Biochemist: The target is a STAS/SEC14 domain-containing protein from Hymenobacter, possibly just one domain of it: MLLNVNTDPKDNSTCTLLYNEDEQWLTTVWKGYVDPLEAREGAEAYLLYAVQQPCALLLNDNSGLRGPWFDSLDWLNDVWAPQARRMGLRYVAHIIQADRHDDTISSHPLQQLPFELQIFREVEEAKQWLRQCRRQTT

The starting design is a 70-residue minibinder: SAYFGKIAELASEAEITPDKLEEFGLSLKELMEIVEEQQNYRSMSPRDRKKYDEKSRSFYERLKAAVENQ

Predicted starting complex, target first:
């Protein structure tokens, strides 16, 4: 179920928020040249949709991402992550950018996150891991 | 959109739920409209952005007041 699409009309870059009803997890999909303001707005929309229904599982898909995304991980680590945990987040599967050397998360290991984060190159492996995590939360 | 991030921050810090919004006299429908309308913020006219900013500011100030009065 599509929940939100933030689109930059100048270059059609997007952050898409989806609820996968069959798997019972949220999915964030990043496509195109996403700048730091777009990245932050997508992350903030996530928090507000969590008011409506908290979810412990997130599939974050950066495979189509270009551009800087967040200009540093400080806001994501220090501000967003504690907020997402308070809204119920427990497990994040991160799918890296297609050019893995540009992927911010895999290049700068996050520390002391209030939830588990695992990094994947393949979407199906990420899904299998999230299914295991889901069994632990029920 | 100066208030969109402030709403997100406050809602998560206060662990806002639909029930808390209703107890505060605030509308989940209004909140979700603010979120949906943010999708179009970058393509809005200056007049429409001003209207959206006033709507989101009003929601933020009411939420802030309610949280502070708990």
């Amino acid at each position: 179920m599509l929940l939100n699409v933030n689109t930059d009309p100048k270059d059609n870059s997007t952050c898409t928020l989806l609820y996968n009803e069959d798997e019972q997890w949220l999915t964030t999909v990043w496509k195109g040249y996403v700048d730091p303001l777009e990245a932050r707005e997508g992350a903030e929309a996530y928090l507000l949709y969590a008011v409506q229904q908290p979810c412990a599982l997130l599939l974050n898909d950066n495979s189509g991402l270009r551009g800087p995304w967040f200009d540093s991980l400080d806001w994501l680590n220090d501000v967003w992550a504690p907020q997402a945990r308070r809204m119920g987040l427990r497990y994040v599967a991160h799918i890296i950018q297609a050019d893995r050397h540009d992927d911010t998360i895999s290049s700068h290991p996050l520390q002391q996150l209030p939830f588990e984060l695992q990094i994947f190159r393949e979407v199906e492996e990420a899904k299998q891991w999230l299914r295991q995590c889901r069994r632990q939360t029920t | 959109s100066a208030y969109f991030g402030k709403i997100a921050e406050l809602a998560s810090e206060a662990e806002i739920t639909p029930d808390k919004l209703e107890e505060f006299g605030l509308s989940l429908k209004e909140l979700m409209e603010i979120v949906e309308e943010q999708q179009n913020y970058r393509s809005m006219s200056p007049r429409d952005r001003k209207k959206y900013d006033e709507k989101s500011r009003s929601f933020y100030e009411r939420l802030k007041a309610a949280v502070e009065n708990q």

How does it sit?

Structural biologist: Every structure and outcome here is a computer prediction, not a measurement. The binder's first helix lays Phe4, Ile7 and Ala8 on a target helix around Leu48, while its Ser12 and Glu15 reach the target's Gln83, Arg86 and Met87. Binder Pro18 meets target Val51. From the third helix, Met32 and Val35 cover the area around the target's Tyr49, Gln39 hydrogen-bonds to a target strand, and Arg42 reaches an acidic cluster.

Biochemist: Binder Ala11, in the first helix, grazes the target's Leu48, Val51 and Met87. Is Ala11→Tyr predicted to bind more strongly, more weakly or the same?

Structural biologist: Far more weakly, with no reliable placement on the target. An aromatic ring is probably too large for the space between those side chains.

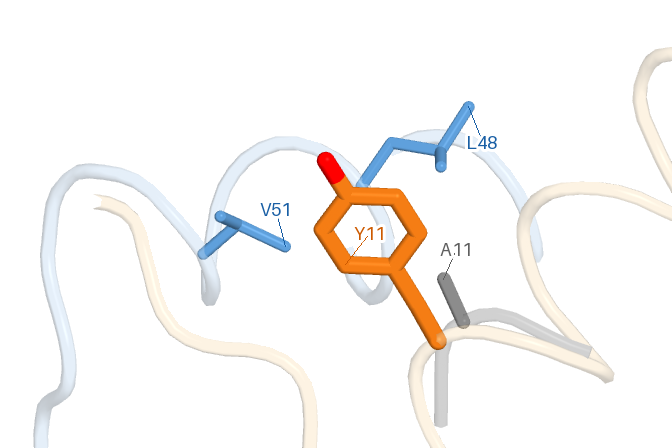
Ala11→Tyr near target Leu48 and Val51, with the old side chain gray, the new one orange and target residues blue. Each close-up shows one of several predicted models, with close polar atoms joined by dashes; the text counts only contacts that most of the models share.

Biochemist: Binder Arg42 forms salt bridges with the target's Asp8, Glu38 and Glu41, and lies against Pro9 and Leu37. True or false: Arg42→Val lowers predicted binding.

Structural biologist: True, sharply, and no convincing complex emerges. Valine has neither the reach nor the positive charge that this acidic cluster appears to need.

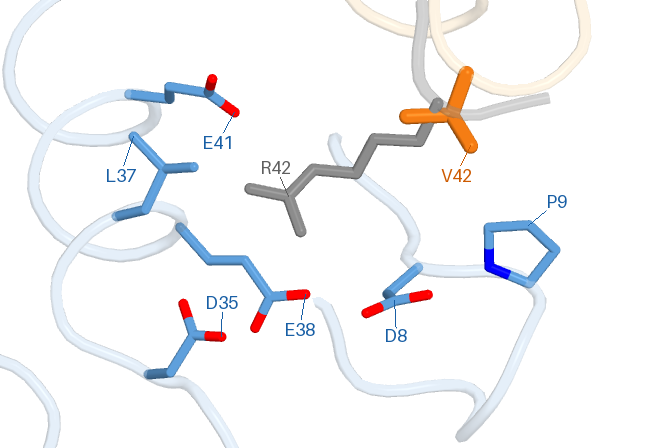
Arg42→Val with target Asp8, Pro9, Leu37, Glu38 and Glu41.

Biochemist: Glu15, in the loop after the binder's first helix, rests on target Arg86. Suppose we introduce Glu15→Lys?

Structural biologist: Predicted binding collapses, and the docking becomes uncertain. Placing a positive charge beside arginine may cause repulsion.

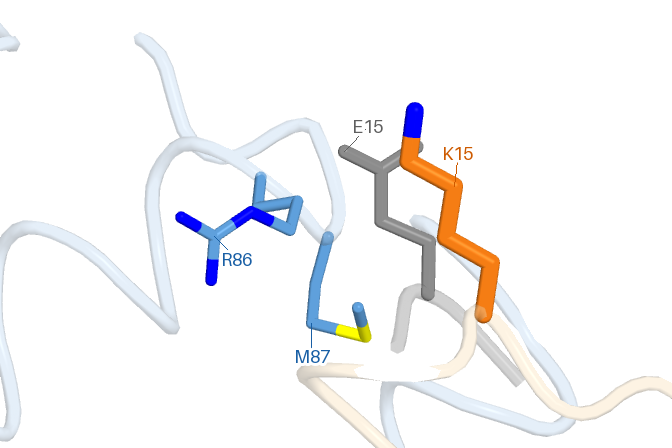
Glu15→Lys with target Arg86 and Met87.

Biochemist: Glu36, on the binder's third helix, only brushes target Tyr49. Can I order Glu36→Leu without worrying about losing binding?

Structural biologist: No, a large drop is expected, with no dependable binding geometry. So faint an original contact doesn't explain that.

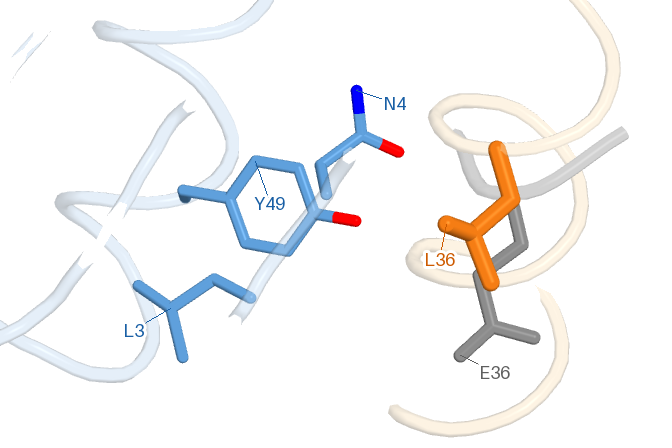
Glu36→Leu with target Leu3, Asn4 and Tyr49.

Biochemist: Take Ala2→Leu, Glu15→Gly, Arg57→Lys and Ala65→Glu together. Of these binder residues, only Glu15 keeps steady contact, with target Arg86. Stronger, weaker or unchanged?

Structural biologist: Weaker, by prediction. None of the new residues holds a contact, and binder Arg42 stops packing against target Glu38. The lost Arg86 contact may matter, but the changes can't be separated here.

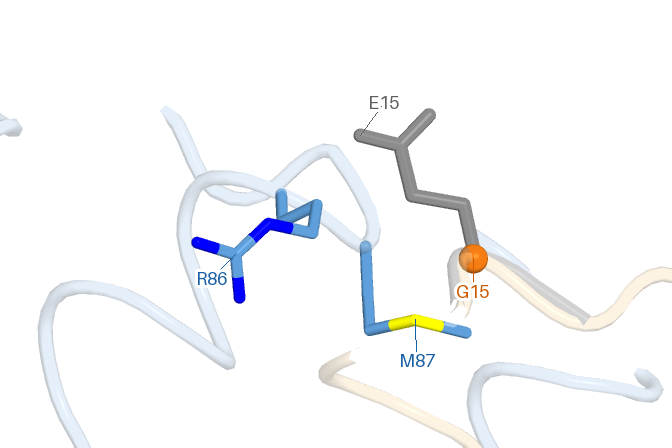
Glu15→Gly with target Arg86 and Met87.

Biochemist: Glu9, in the binder's first helix, skims target Gln83. True or false: with Glu9→Ser, predicted binding falls below that of the starting design, still our incumbent.

Structural biologist: False; it is predicted to bind better, and this variant becomes the incumbent. Ser9 hydrogen-bonds to Gln83. A short hydroxyl side chain seems better placed for that amide than a long, flexible glutamate.

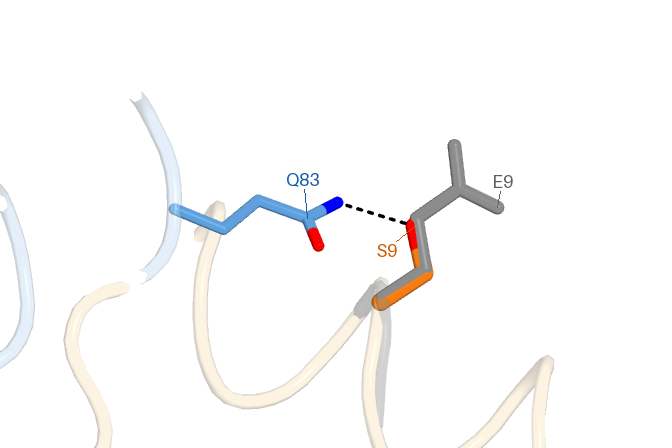
Glu9→Ser with target Gln83.

Biochemist: Binder Gln38, in the third helix, lightly touches target Glu41. What would Gln38→Ile do?

Structural biologist: Modelled binding weakens greatly. Ile38 just grazes target Asn6, and neighboring Gln39 loses its hydrogen bond and packing with target Asn4. A branched, nonpolar residue may unsettle this polar edge.

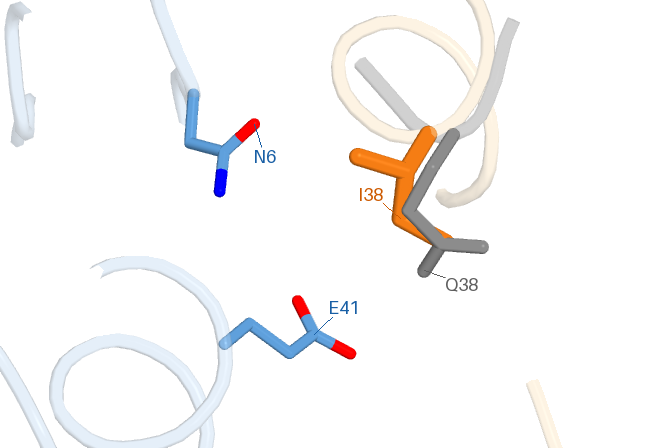
Gln38→Ile with target Asn6 and Glu41.

Biochemist: Binder Ala8 nestles against the target's Glu44, Leu47 and Leu48. Can I order Ala8→Ser without risking binding?

Structural biologist: No, predicted binding drops steeply. Serine hydrogen-bonds to the Glu44 backbone but loses Leu47. Binder Glu15 also leaves target Arg86, and binder Leu31 leaves target Val51. The new bond probably cannot repay putting a hydroxyl in a snug, largely nonpolar spot.

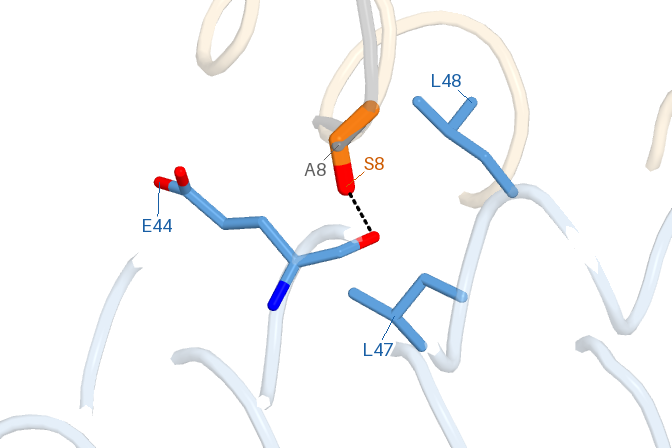
Ala8→Ser with target Glu44, Leu47 and Leu48.

Biochemist: In the incumbent, Glu13 of the first helix forms a salt bridge with target Arg86. Which bin for Glu13→Asp: stronger, weaker or no change?

Structural biologist: Stronger in the prediction, so Asp13 joins Ser9 in the incumbent. The salt bridge persists. A shorter side chain might hold it with less flexibility to lose, though the contacts alone show no difference.

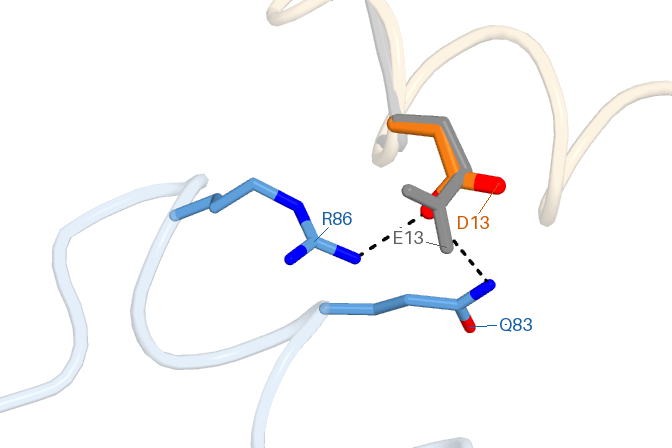
Glu13→Asp with target Gln83 and Arg86.

Biochemist: Binder Glu15 still leans on target Arg86. True or false: Glu15→Phe binds less well than the incumbent.

Structural biologist: True, as modelled. Phenylalanine also lies against Arg86, and binder Ser12 gains a backbone hydrogen bond to that arginine. Those contacts don't account for the decline, though losing the negative charge might contribute.

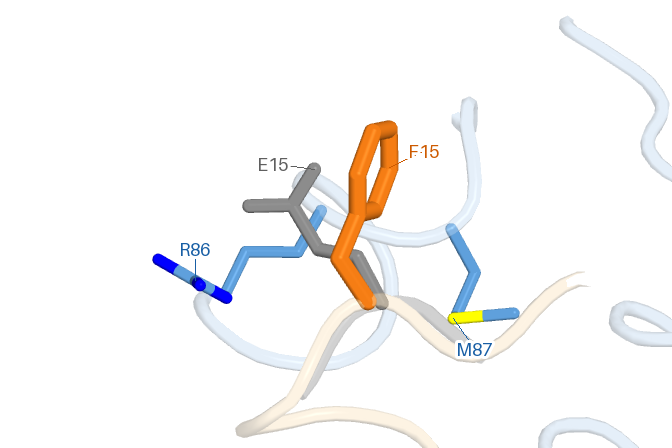
Glu15→Phe with target Arg86 and Met87.

Biochemist: Suppose Glu15→Gly comes alone, removing that same side chain from beside Arg86?

Structural biologist: Binding is expected to weaken severely. Gly15 has no lasting contact. Binder Leu28 gains target Gln52, but binder Ala8 loses Leu47, Gln39 loses its hydrogen bond to Asn4, and Arg42 loses its bridge to Glu38. Such scattered effects suggest that the whole binder shifts.

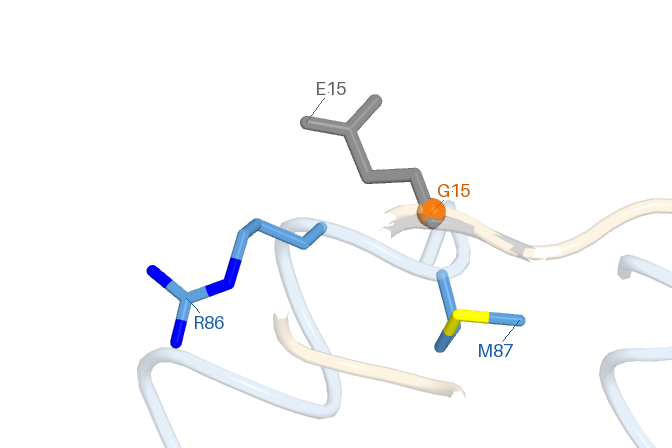
Glu15→Gly with target Arg86 and Met87.

Biochemist: Now Ala11→Val, Ser12→Gly, Glu15→Gly and Glu36→Lys. Ala11 grazes the target's Leu48, Val51 and Met87, Ser12 sits against Gln83 and Met87, Glu15 rests on Arg86, and Glu36 now has no steady partner. Can I order this without losing binding?

Structural biologist: Yes, predicted binding improves, and all four enter the incumbent. Val11 presses against Leu48 and Met87, and the Gly12 backbone hydrogen-bonds to Arg86. Gly15 brushes Arg86 and Met87, and Lys36 brushes Tyr49. The Ala8 contact with Leu47 and the Arg42 bridge to Glu38 disappear. Valine may fill the hydrophobic gap while Gly12 lets the helix approach, but no single change can take the credit. Since Gly15 does badly alone, its effect apparently depends on its company.

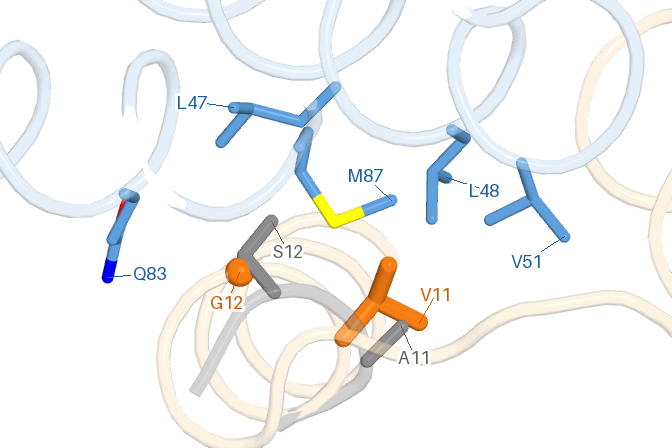
Ser12→Gly and Ala11→Val with target Leu47, Leu48, Val51, Gln83 and Met87.

Biochemist: Next come Pro18→Ala, Glu33→Asp, Glu37→Gln and Asn40→His. Pro18, in the binder's second helix, touches target Val51; the others, in the third, have no regular contact. Stronger, weaker or unchanged?

Structural biologist: Essentially unchanged in the prediction, so the incumbent stays. Ala18 makes a backbone-to-backbone hydrogen bond with Val51, and the others remain uninvolved. Replacing proline frees a backbone NH, which may offset the lost ring contact.

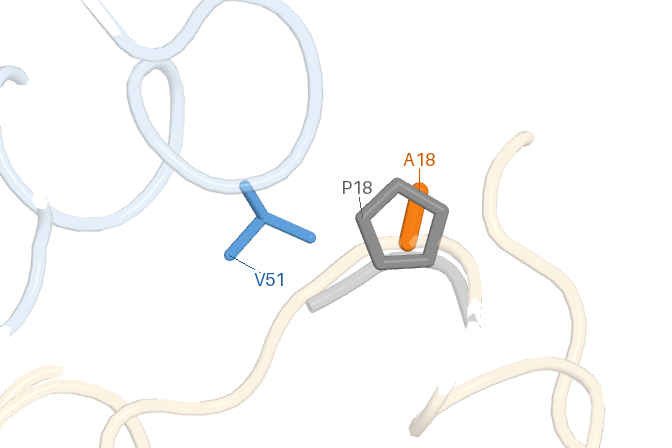
Pro18→Ala with target Val51.

Biochemist: Binder Gln39 lies against the target's Asn4 and Val5, hydrogen-bonding to the Val5 backbone. True or false: Gln39→Asn costs binding.

Structural biologist: False; predicted binding is about equal, and the incumbent keeps glutamine. Asn39 retains the Val5 bond, adds one to Asn4 and touches Asn6. Binder Asp13 gains contact with target Gln83, and binder Leu31 and Met32 with target Leu48, without net benefit. Either amide seems to suit this strand.

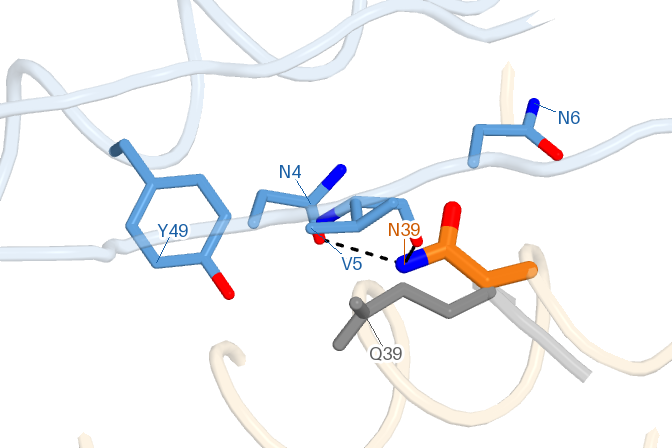
Gln39→Asn with target Asn4, Val5, Asn6 and Tyr49.

Biochemist: The incumbent's Gly15 skims the target's Arg86 and Met87. What would happen with Gly15→Ile?

Structural biologist: Predicted binding weakens. Isoleucine settles against Arg86 and binder Val11 gains target Val51, so the contacts don't explain it. As with phenylalanine, hydrophobic bulk brings no advantage here.

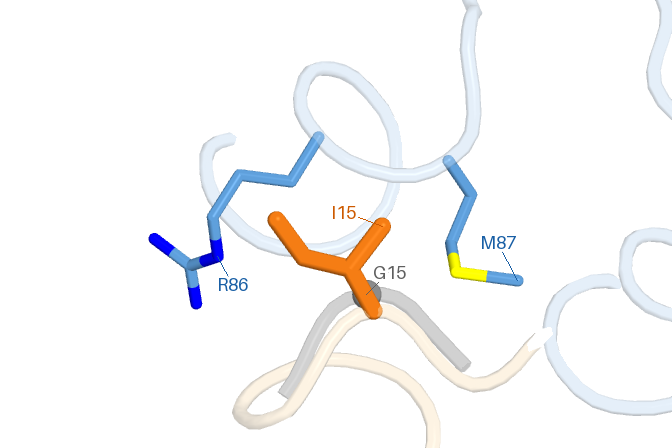
Gly15→Ile with target Arg86 and Met87.

Biochemist: Binder Pro18 still rests on target Val51. Can I order Pro18→Tyr without losing binding?

Structural biologist: Yes, binding is expected to hold steady, though the incumbent keeps proline. Tyr18 makes the same kind of backbone bond to Val51 as alanine, and binder Val11 also reaches Val51. Side-chain size seems to matter little at this position.

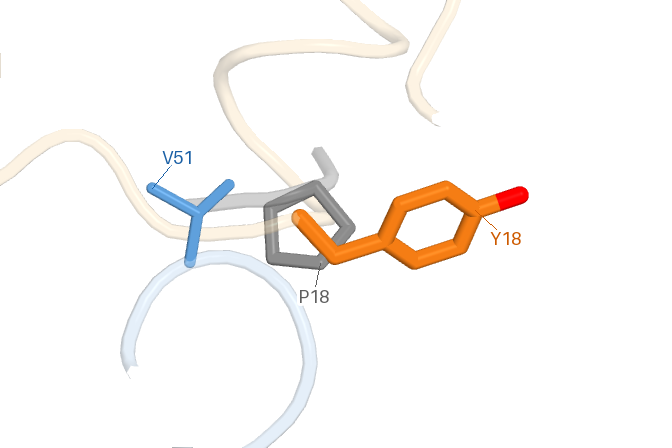
Pro18→Tyr with target Val51.

Biochemist: Consider Val11→Thr, Gly12→Gln, Leu28→Phe and Leu31→His. Val11 contacts the target's Leu48 and Met87, and Gly12 bonds to Arg86. In the third helix, Leu28 grazes the target's Val51 and Gln52, and Leu31 lies against Val51. Stronger, weaker or unchanged?

Structural biologist: Much weaker by prediction, with no trustworthy arrangement of the complex, so none is kept. Threonine and histidine bring polarity to hydrophobic contacts, while glutamine and phenylalanine add bulk. Any of them could be responsible.

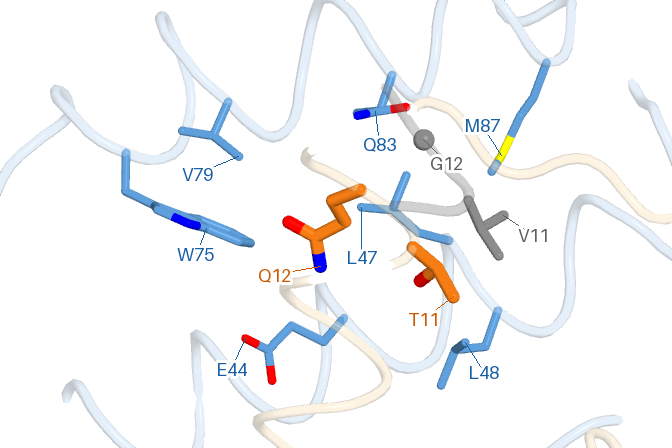
Gly12→Gln and Val11→Thr with target Glu44, Leu47, Leu48, Gln83 and Met87.

Biochemist: Which design comes out best overall?

Structural biologist: The incumbent carrying Glu9→Ser, Ala11→Val, Ser12→Gly, Glu13→Asp, Glu15→Gly and Glu36→Lys. It is predicted to bind far better than the start, with a confidently modelled interface. Its sequence is: SAYFGKIASLVGDAGITPDKLEEFGLSLKELMEIVKEQQNYRSMSPRDRKKYDEKSRSFYERLKAAVENQ

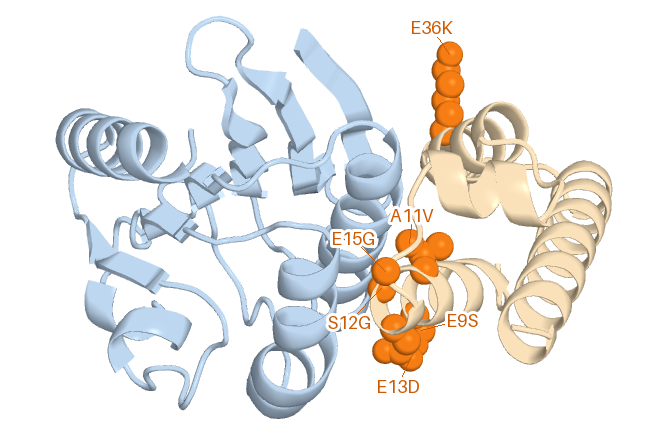
The final complex, with the target pale blue, the binder pale orange and side chains that differ from the start as orange spheres.

Biochemist: So what does this target want from a binder?

Structural biologist: The predictions favor a closely fitted nonpolar center. Binder Phe4, Ile7, Ala8, Val11 and Val35 surround target Leu48, while Ile16, Pro18 and Leu31 cover target Val51, and Met32 meets target Tyr49. Position 8 prefers alanine to serine, and position 11 accommodates valine but not tyrosine.

Around that center, they favor short polar residues, Ser9 and Asp13, facing the target's Gln83 and Arg86, with Gly12 offering its backbone. At the other end, they favor an amide at binder position 39 for the target strand and arginine at 42 for the acidic patch around Glu41.

Binder position 18 looks tolerant. The predictions argue against leucine at 36, isoleucine at 38, and lysine or bulky hydrophobic residues at 15, where glycine is favored only alongside the changes at 11, 12 and 36.